Mutations in a minibinder against a Paenibacillus phosphopantetheine-binding protein

Target, the phosphopantetheine-binding protein from Paenibacillus (possibly a single domain of it): MSETKQRLLNLLQENNLIKESDIPSIDEKGLTTLGINSLTFVKIIVLIEEEFNIVFEDMELNFELFSSLEEIVTMIERKL

Starting minibinder: MSEAERRAVEEEIRAREARIVLFQGLTRAAKGLLRVVEEEYEEVKGEGERGREVEELLEATRDLVSAFEAHVRFHRKRLARARARLQ

Modelled complex:
């Protein structure tokens, strides 16, 4: 598990957006399979931008991003 | 500063300005929702499961407003730094 991925999962757990028991499902199916809504999506974007000190481009802010945890991690790492 | 570096800083400024405008609007909307949820909670507090459900929504809505306000401050601070680099 990459350092970025571990930081992301810790961030989400610390903010009560996921539980540790959710992690296997998130690894397999991404975040959208947990039924997160549009407000939660925006909150997650906020948390990521602040934790990693990055700014997503408008084209990157879409629900398809959240269907793959690895894609989110890759995008974060590209901006570091 | 090279021209490429200047362009990158100018792009950062535009992105952060847009983010600030977006989240100022989202904050206003979230505060509107908060007022509605606060009124509902006053009607149902102490009413068992319904009161508990609305209380959870109230806390989540407060957290959302706080997060959005903090995000505006986050970008404002960095916007100021970026603008200073162009001086």
């Amino acid at each position: 598990m990459s350092e970025t991925k571990q930081r992301l999962l810790n961030l989400l757990q610390e903010n009560n957006l996921i539980k540790e028991s959710d992690i296997p499902s998130i690894d397999e199916k991404g975040l959208t399979t947990l039924g997160i809504n549009s407000l939660t999506f925006v909150k997650i974007i906020v948390l990521i931008e602040e934790e990693f000190n990055i700014v997503f481009e408008d084209m990157e802010l879409n629900f398809e991003l959240f269907s793959s945890l690895e894609e989110i991690v890759t995008m974060i790492e590209r901006k570091l | 500063m090279s021209e490429a570096e200047r362009r990158a800083v100018e792009e950062e400024i535009r992105a952060r300005e847009a983010r600030i405008v977006l989240f100022q609007g989202l904050t206003r909307a979230a505060k509107g929702l908060l007022r509605v949820v606060e009124e509902e909670y006053e009607e149902v507090k102490g009413e068992g499961e319904r009161g508990r459900e609305v209380e959870e929504l109230l806390e989540a809505t407060r957290d959302l407003v706080s997060a959005f306000e903090a995000h505006v401050r986050f970008h404002r601070k960095r916007l100021a730094r970026a603008r200073a680099r162009l001086q």

The structures and binding effects described here are a computational model's estimates, and none was measured.

Variant 1. The binder mutation L26M replaced a leucine in helix 1 that only grazed target V42. The variant was predicted to bind about as tightly as its parent, the starting design, and was not kept. M26 packed against V42, probably helped by its longer, flexible side chain, but the closer contact brought no evident gain.

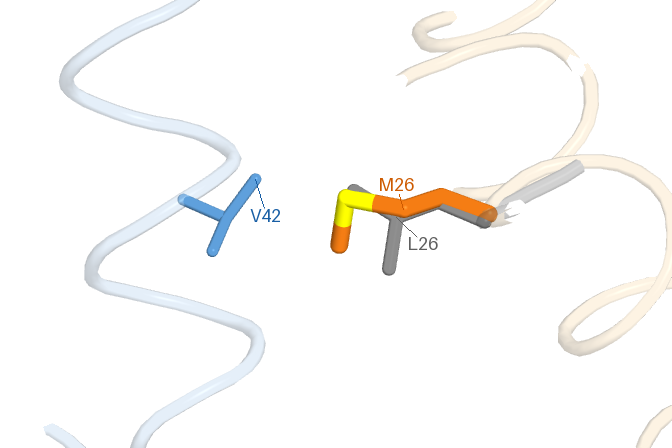
L26M beside target V42, with the old side chain in gray, the new one in orange and target residues in blue. Dashes in these pictures mark polar contacts in a single prediction; the description keeps to bonds found in a majority of the models.

Variant 2. R16N+F23I+R78K changed both helices. In helix 1, R16 had packed on target V55 and F23 on target V42 and V46, while R78 in helix 2 had donated a hydrogen bond to target N53. Predicted binding was weaker, and the parent was retained. The model could not place the variant reliably. Each replacement was shorter than the original and may have fallen short of its partner, but their effects could not be separated.

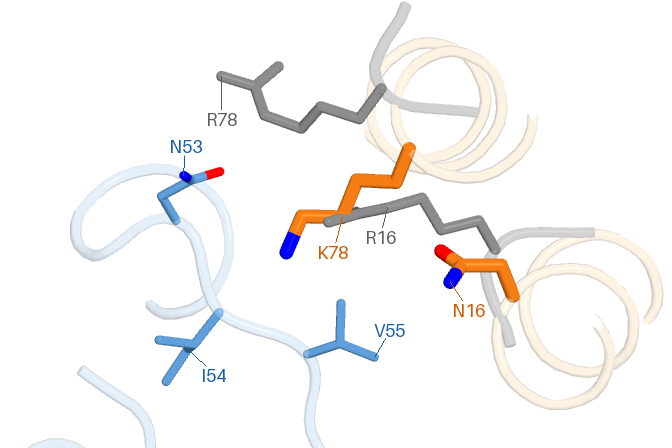
R78K and R16N with target N53, I54 and V55.

Variant 3. F23L exchanged the aromatic ring lying on target V42 and V46 for a smaller aliphatic side chain. Predicted binding was essentially unchanged, and the parent stayed. The binder adopted a different pose, however, in which L23 had no consistent target contact. The result therefore did not show that leucine could fill the ring's place in the original interface.

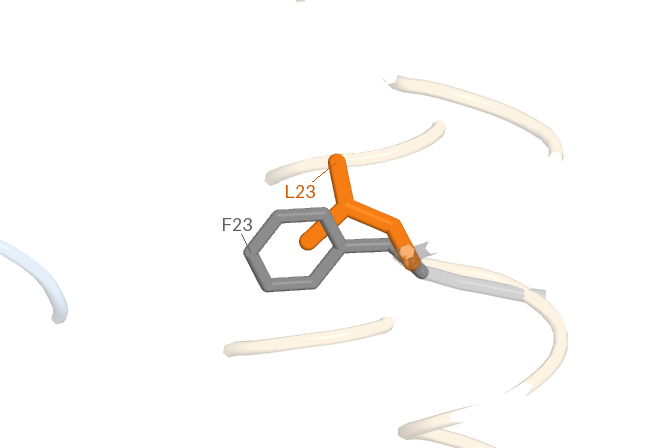
F23L, with the parent overlaid on the variant's pose and no target residue near enough to draw.

Variant 4. R78Q substituted a neutral amide for the helix 2 arginine that hydrogen-bonded to N53, in a target loop. This variant was predicted to bind more tightly and became the parent. Q78 packed against N53, and binder F74 gained a contact with the same residue. Meanwhile, binder R19 lost its salt bridge to target D58, and binder H75 its packing on target V55. The shorter side chain may have let this end of the helix settle better against N53.

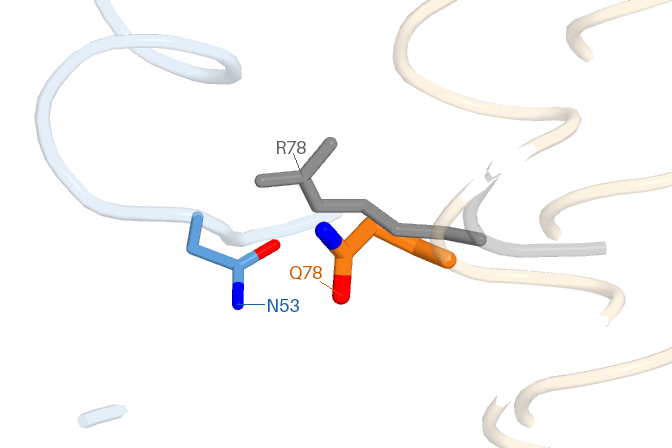
R78Q next to target N53.

Variant 5. R19N+A70V altered one position in each helix. R19 had packed against target E49, formed a salt bridge with it and hydrogen-bonded to the backbone of target F56, whereas A70 had only brushed target E50. The model predicted much weaker binding, and the pair was discarded. No dependable pose emerged. Asparagine lacks arginine's charge and reach, which could explain the loss, although valine's poor fit to helices may also have contributed.

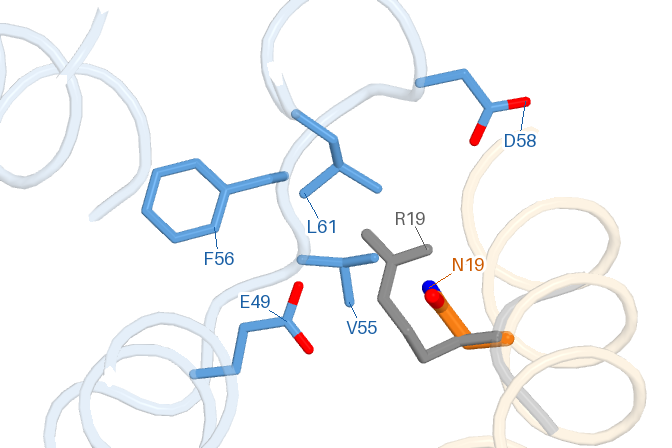
R19N, overlaid on the parent's pose, with target E49, V55, F56, D58 and L61.

Variant 6. R19Y+L26W put large aromatic residues in helix 1, replacing the arginine that linked target E49 and F56 and the leucine at the edge of target V42. The variant was predicted to bind far more weakly and was dropped. Its position on the target was uncertain. Tyrosine cannot form the salt bridge, and tryptophan may have been too bulky, but neither mutation was tested alone.

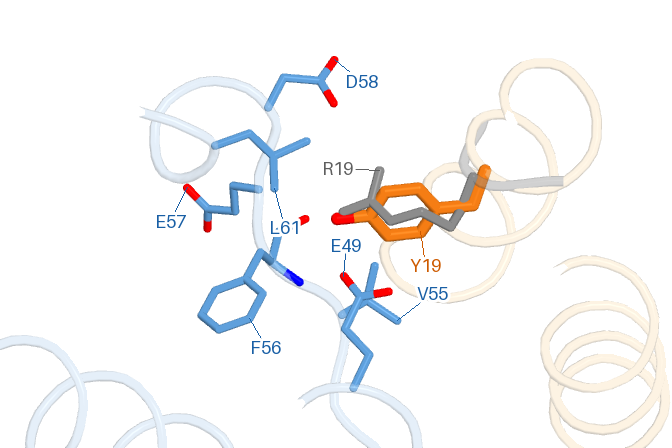
R19Y, overlaid on the parent's pose, with target E49, V55, F56, E57, D58 and L61.

Variant 7. A15G+L26N+A70F changed binder residues that made only marginal contact with target V55, V42 and E50, respectively. Weaker binding was predicted, so the parent remained. The model settled on no clear binding mode. Glycine can loosen a helix, asparagine is a poor partner for valine, and a phenyl ring might crowd the glutamate; any of these could have mattered.

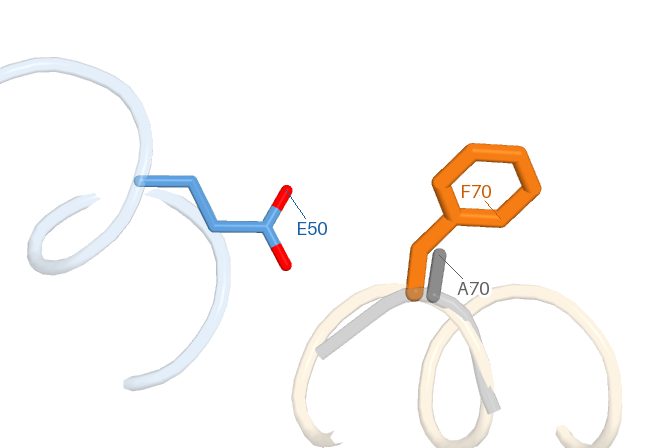
A70F, overlaid on the parent's pose, near target E50.

Variant 8. A70P+H71W replaced neighbors in helix 2. A70 had lain at the fringe of target E50, while H71 had packed on target V46, E49 and E50 and hydrogen-bonded to both glutamates. This combination was predicted to bind much more weakly and was set aside. It could not be docked with confidence. Proline probably disrupted the helix, and tryptophan would be unlikely to reproduce the compact histidine's hydrogen bonds.

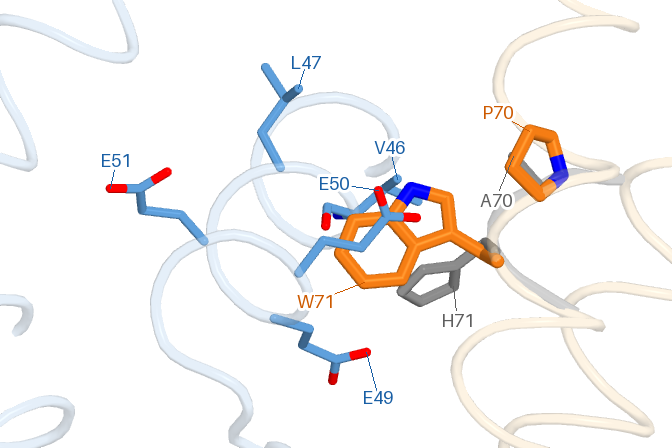
H71W and A70P, overlaid on the parent's pose, with target V46, L47, E49, E50 and E51.

Variant 9. R19Q alone replaced the arginine that paired with target E49 and reached the backbone of target F56. Predicted binding became much weaker, and the parent was kept. The variant had no well-defined pose. As a single mutation, it indicated that this parent depended on R19, presumably for a charge or a reach that glutamine could not supply.

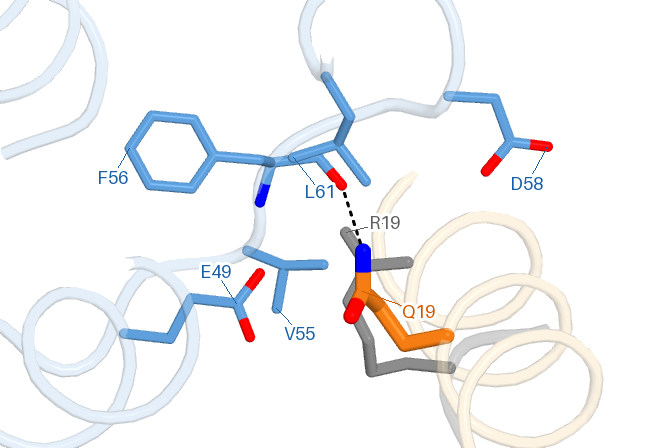
R19Q with target E49, V55, F56, D58 and L61.

Variant 10. H71R+Q78R replaced the histidine nestled against target V46, E49 and E50 and restored arginine where Q78 had packed on target N53. The variant was predicted to bind far more weakly and was not adopted. The modelled complex was unreliable. Although arginine complements glutamate in charge, it may have fitted the histidine's site poorly. The reversal of the favorable R78Q mutation probably added to the loss.

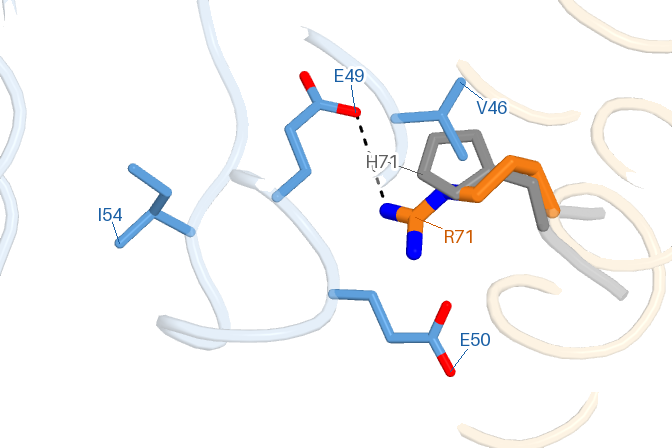
H71R with target V46, E49, E50 and I54.

Variant 11. V9T introduced a hydroxyl group at a helix 1 position that had no regular contact with the target. Predicted binding stayed about the same, as did the choice of parent. T9 also remained clear of the target, consistent with a similarly shaped replacement outside the interface.

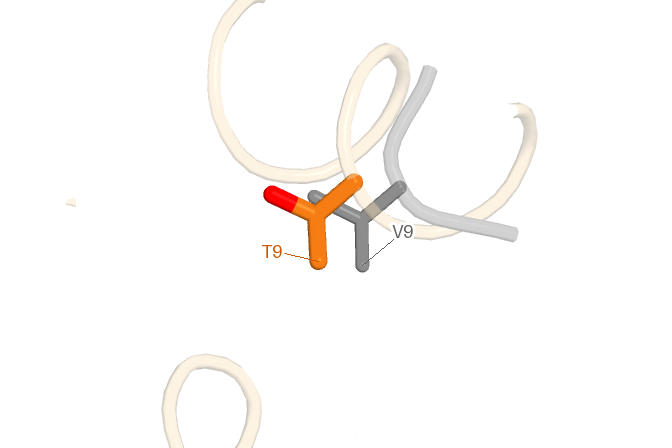
V9T, with no target residue close enough to draw.

Variant 12. F23Y added a hydroxyl group to the ring that packed on target V42 and V46. Much weaker binding was predicted, and the mutation was rejected. The model no longer found a convincing pose. The hydroxyl may have clashed or been buried without a hydrogen-bonding partner, a penalty that the smaller, nonpolar leucine of variant 3 would not have paid.

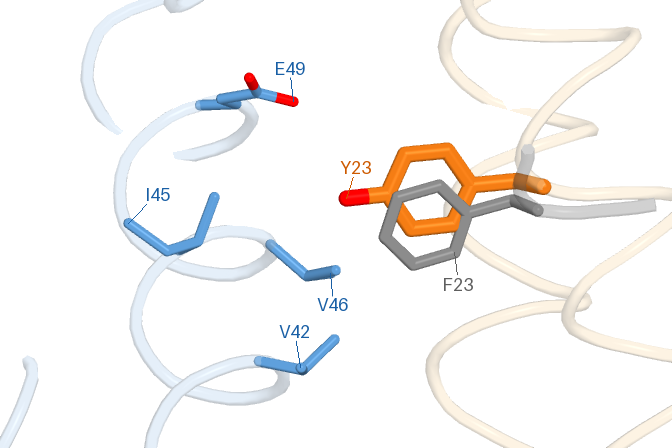
F23Y with target V42, I45, V46 and E49.

Variant 13. A70G removed the methyl group that lightly touched target E50 from helix 2. The variant was predicted to bind more tightly and replaced the parent. G70 was still only marginally in contact with E50. The contacts did not explain the gain, and glycine usually destabilizes helices.

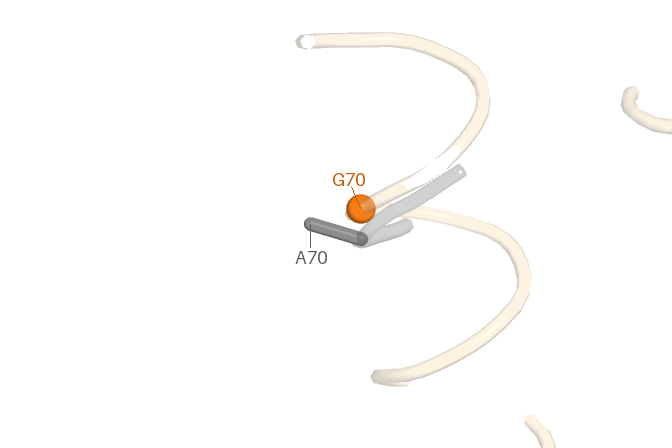
A70G, with no target residue near enough to draw.

Variant 14. R16L+H71V+Q78R changed a largely polar set of contacts. In this parent, R16 hydrogen-bonded to target N53 and packed on V55, H71 engaged target V46, E49 and E50, and Q78 just reached N53. The model predicted far weaker binding, and the parent stood. The variant's placement was unresolved. Leucine and valine cannot make side-chain hydrogen bonds, a plausible cause, though the return of R78 was another.

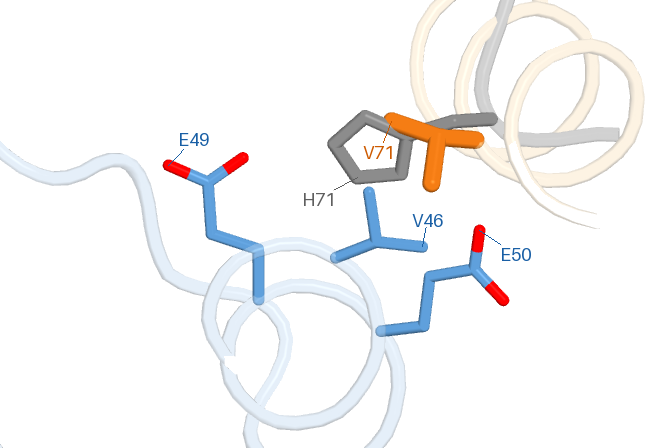
H71V, overlaid on the parent's pose, with target V46, E49 and E50.

Variant 15. R19Q was tested in the parent carrying G70, where R19 still held target E49 and the backbone of target F56. It was predicted to bind much more weakly and was not kept. The binder moved to another pose, leaving Q19 without a stable target contact. The arginine again appeared to hold this parent in place.

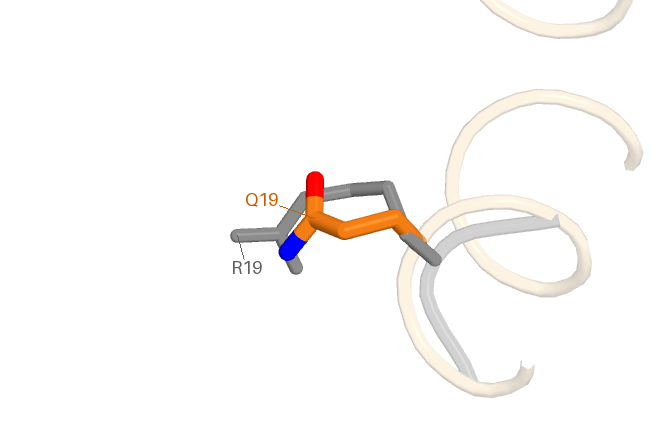
R19Q, with the parent overlaid on the variant's pose and no target residue close enough to draw.

Variant 16. L64Y+A67L enlarged two helix 2 residues. L64 had packed on target L39, and A67 had scarcely reached target V46. Tighter binding was predicted, and both mutations were carried forward. Y64 kept the packing on L39 and added a hydrogen bond to its backbone, while L67 packed on target K43 and V46. Binder Q78 gained a hydrogen bond to target N53, and binder F68 lost contact with V46. The larger side chains probably covered the target helix more fully, although their individual contributions were unknown.

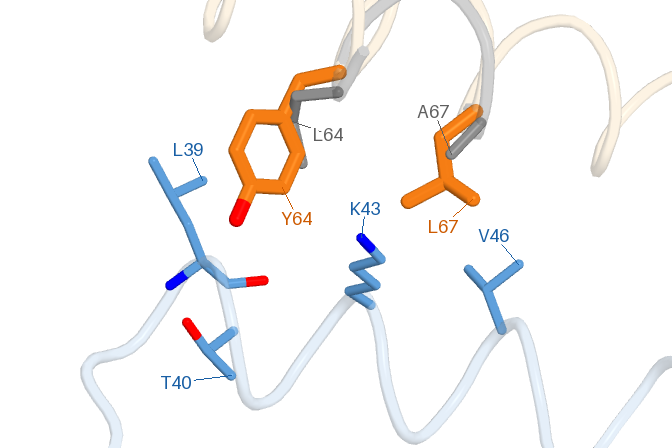
L64Y and A67L with target L39, T40, K43 and V46.

Variant 17. R19Q+R28E+A60D made the binder more negatively charged. R19 had formed salt bridges with target E49 and D58 and a hydrogen bond to the backbone of target F56; R28 in helix 1 and A60 in helix 2 had no persistent target contacts. The variant was predicted to bind more tightly and became the parent. Q19 hydrogen-bonded to E49 and packed on it and on target V55, while binder Q78 lost its hydrogen bond to target N53. Neither E28 nor D60 engaged the target steadily. The contrast with variants 9 and 15 suggested that Y64 and L67, or indirect effects of E28 and D60, had made the arginine dispensable. The gain could not be assigned to any one mutation.

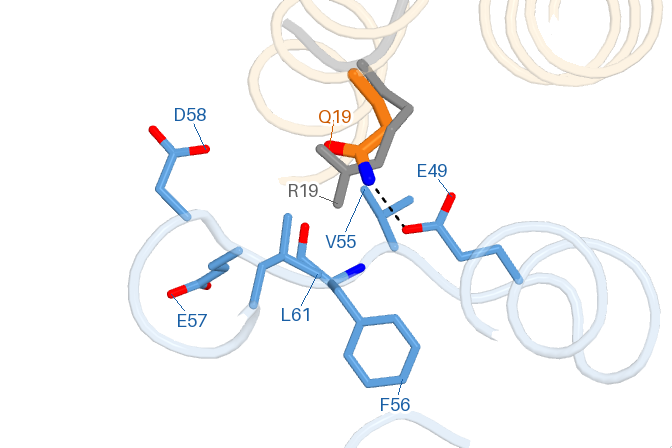
R19Q with target E49, V55, F56, E57, D58 and L61.

Variant 18. R16H replaced the helix 1 arginine that hydrogen-bonded to target N53 and lay against target V55. Far weaker binding was predicted, and the parent was retained. No trustworthy pose was obtained. Histidine was probably too short and rigid to serve both loop residues, in keeping with the shorter replacements at this position in variants 2 and 14.

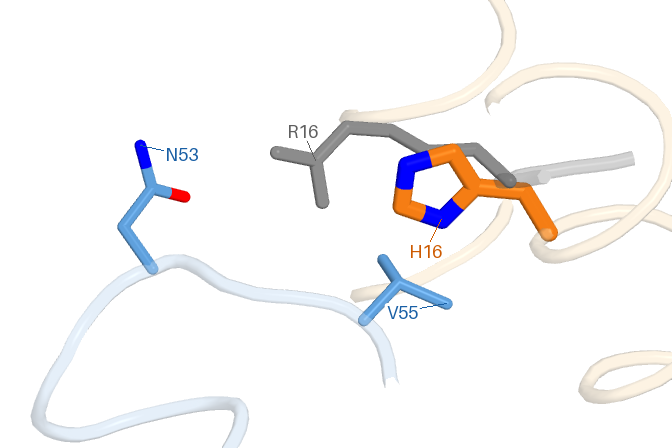
R16H with target N53 and V55.

The best design was variant 17, which carried R19Q+R28E+A60D+L64Y+A67L+A70G+R78Q. It had a confidently modelled interface and was predicted to bind much more tightly than the starting design.

Final minibinder: MSEAERRAVEEEIRAREAQIVLFQGLTEAAKGLLRVVEEEYEEVKGEGERGREVEELLEDTRDYVSLFEGHVRFHRKQLARARARLQ

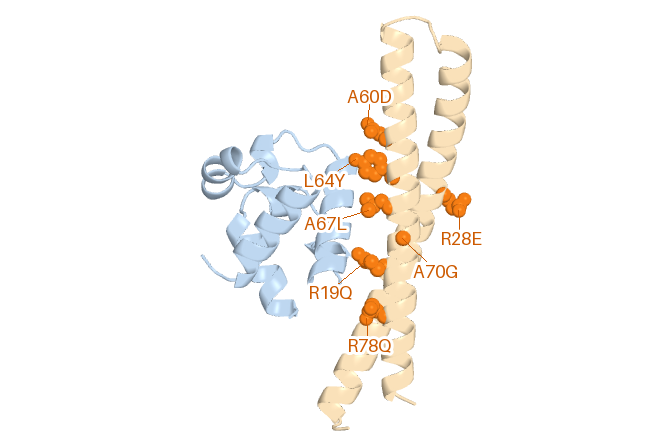
The final complex, with the target in pale blue, the binder in pale orange and side chains that differ from the start as orange spheres.

Overall, the predictions favored nonpolar coverage of the target helix at L39, V42, K43 and V46, supplied by binder F23, Y64, L67 and F68. The larger pair at 64 and 67 was preferred, although the backbone hydrogen bond from Y64 did not persist in the final model. For target E49 and E50, the predictions favored keeping binder H71 as a compact hydrogen-bonding partner, with F74 packing alongside and H75 bonding to E49. At the target loop, they favored a long arginine at binder position 16 spanning N53 and V55, and glutamine over arginine at 78. Position 19 called for a polar partner for target E49: arginine in the earlier parents, with glutamine accepted only alongside the later mutations.

The predictions disfavored a hydroxyl on binder F23, histidine at 16, and removing R19 without other support. Every replacement of H71 and every enlargement at 70, where glycine was preferred, also came with weaker predicted binding, though these were tested only in combinations.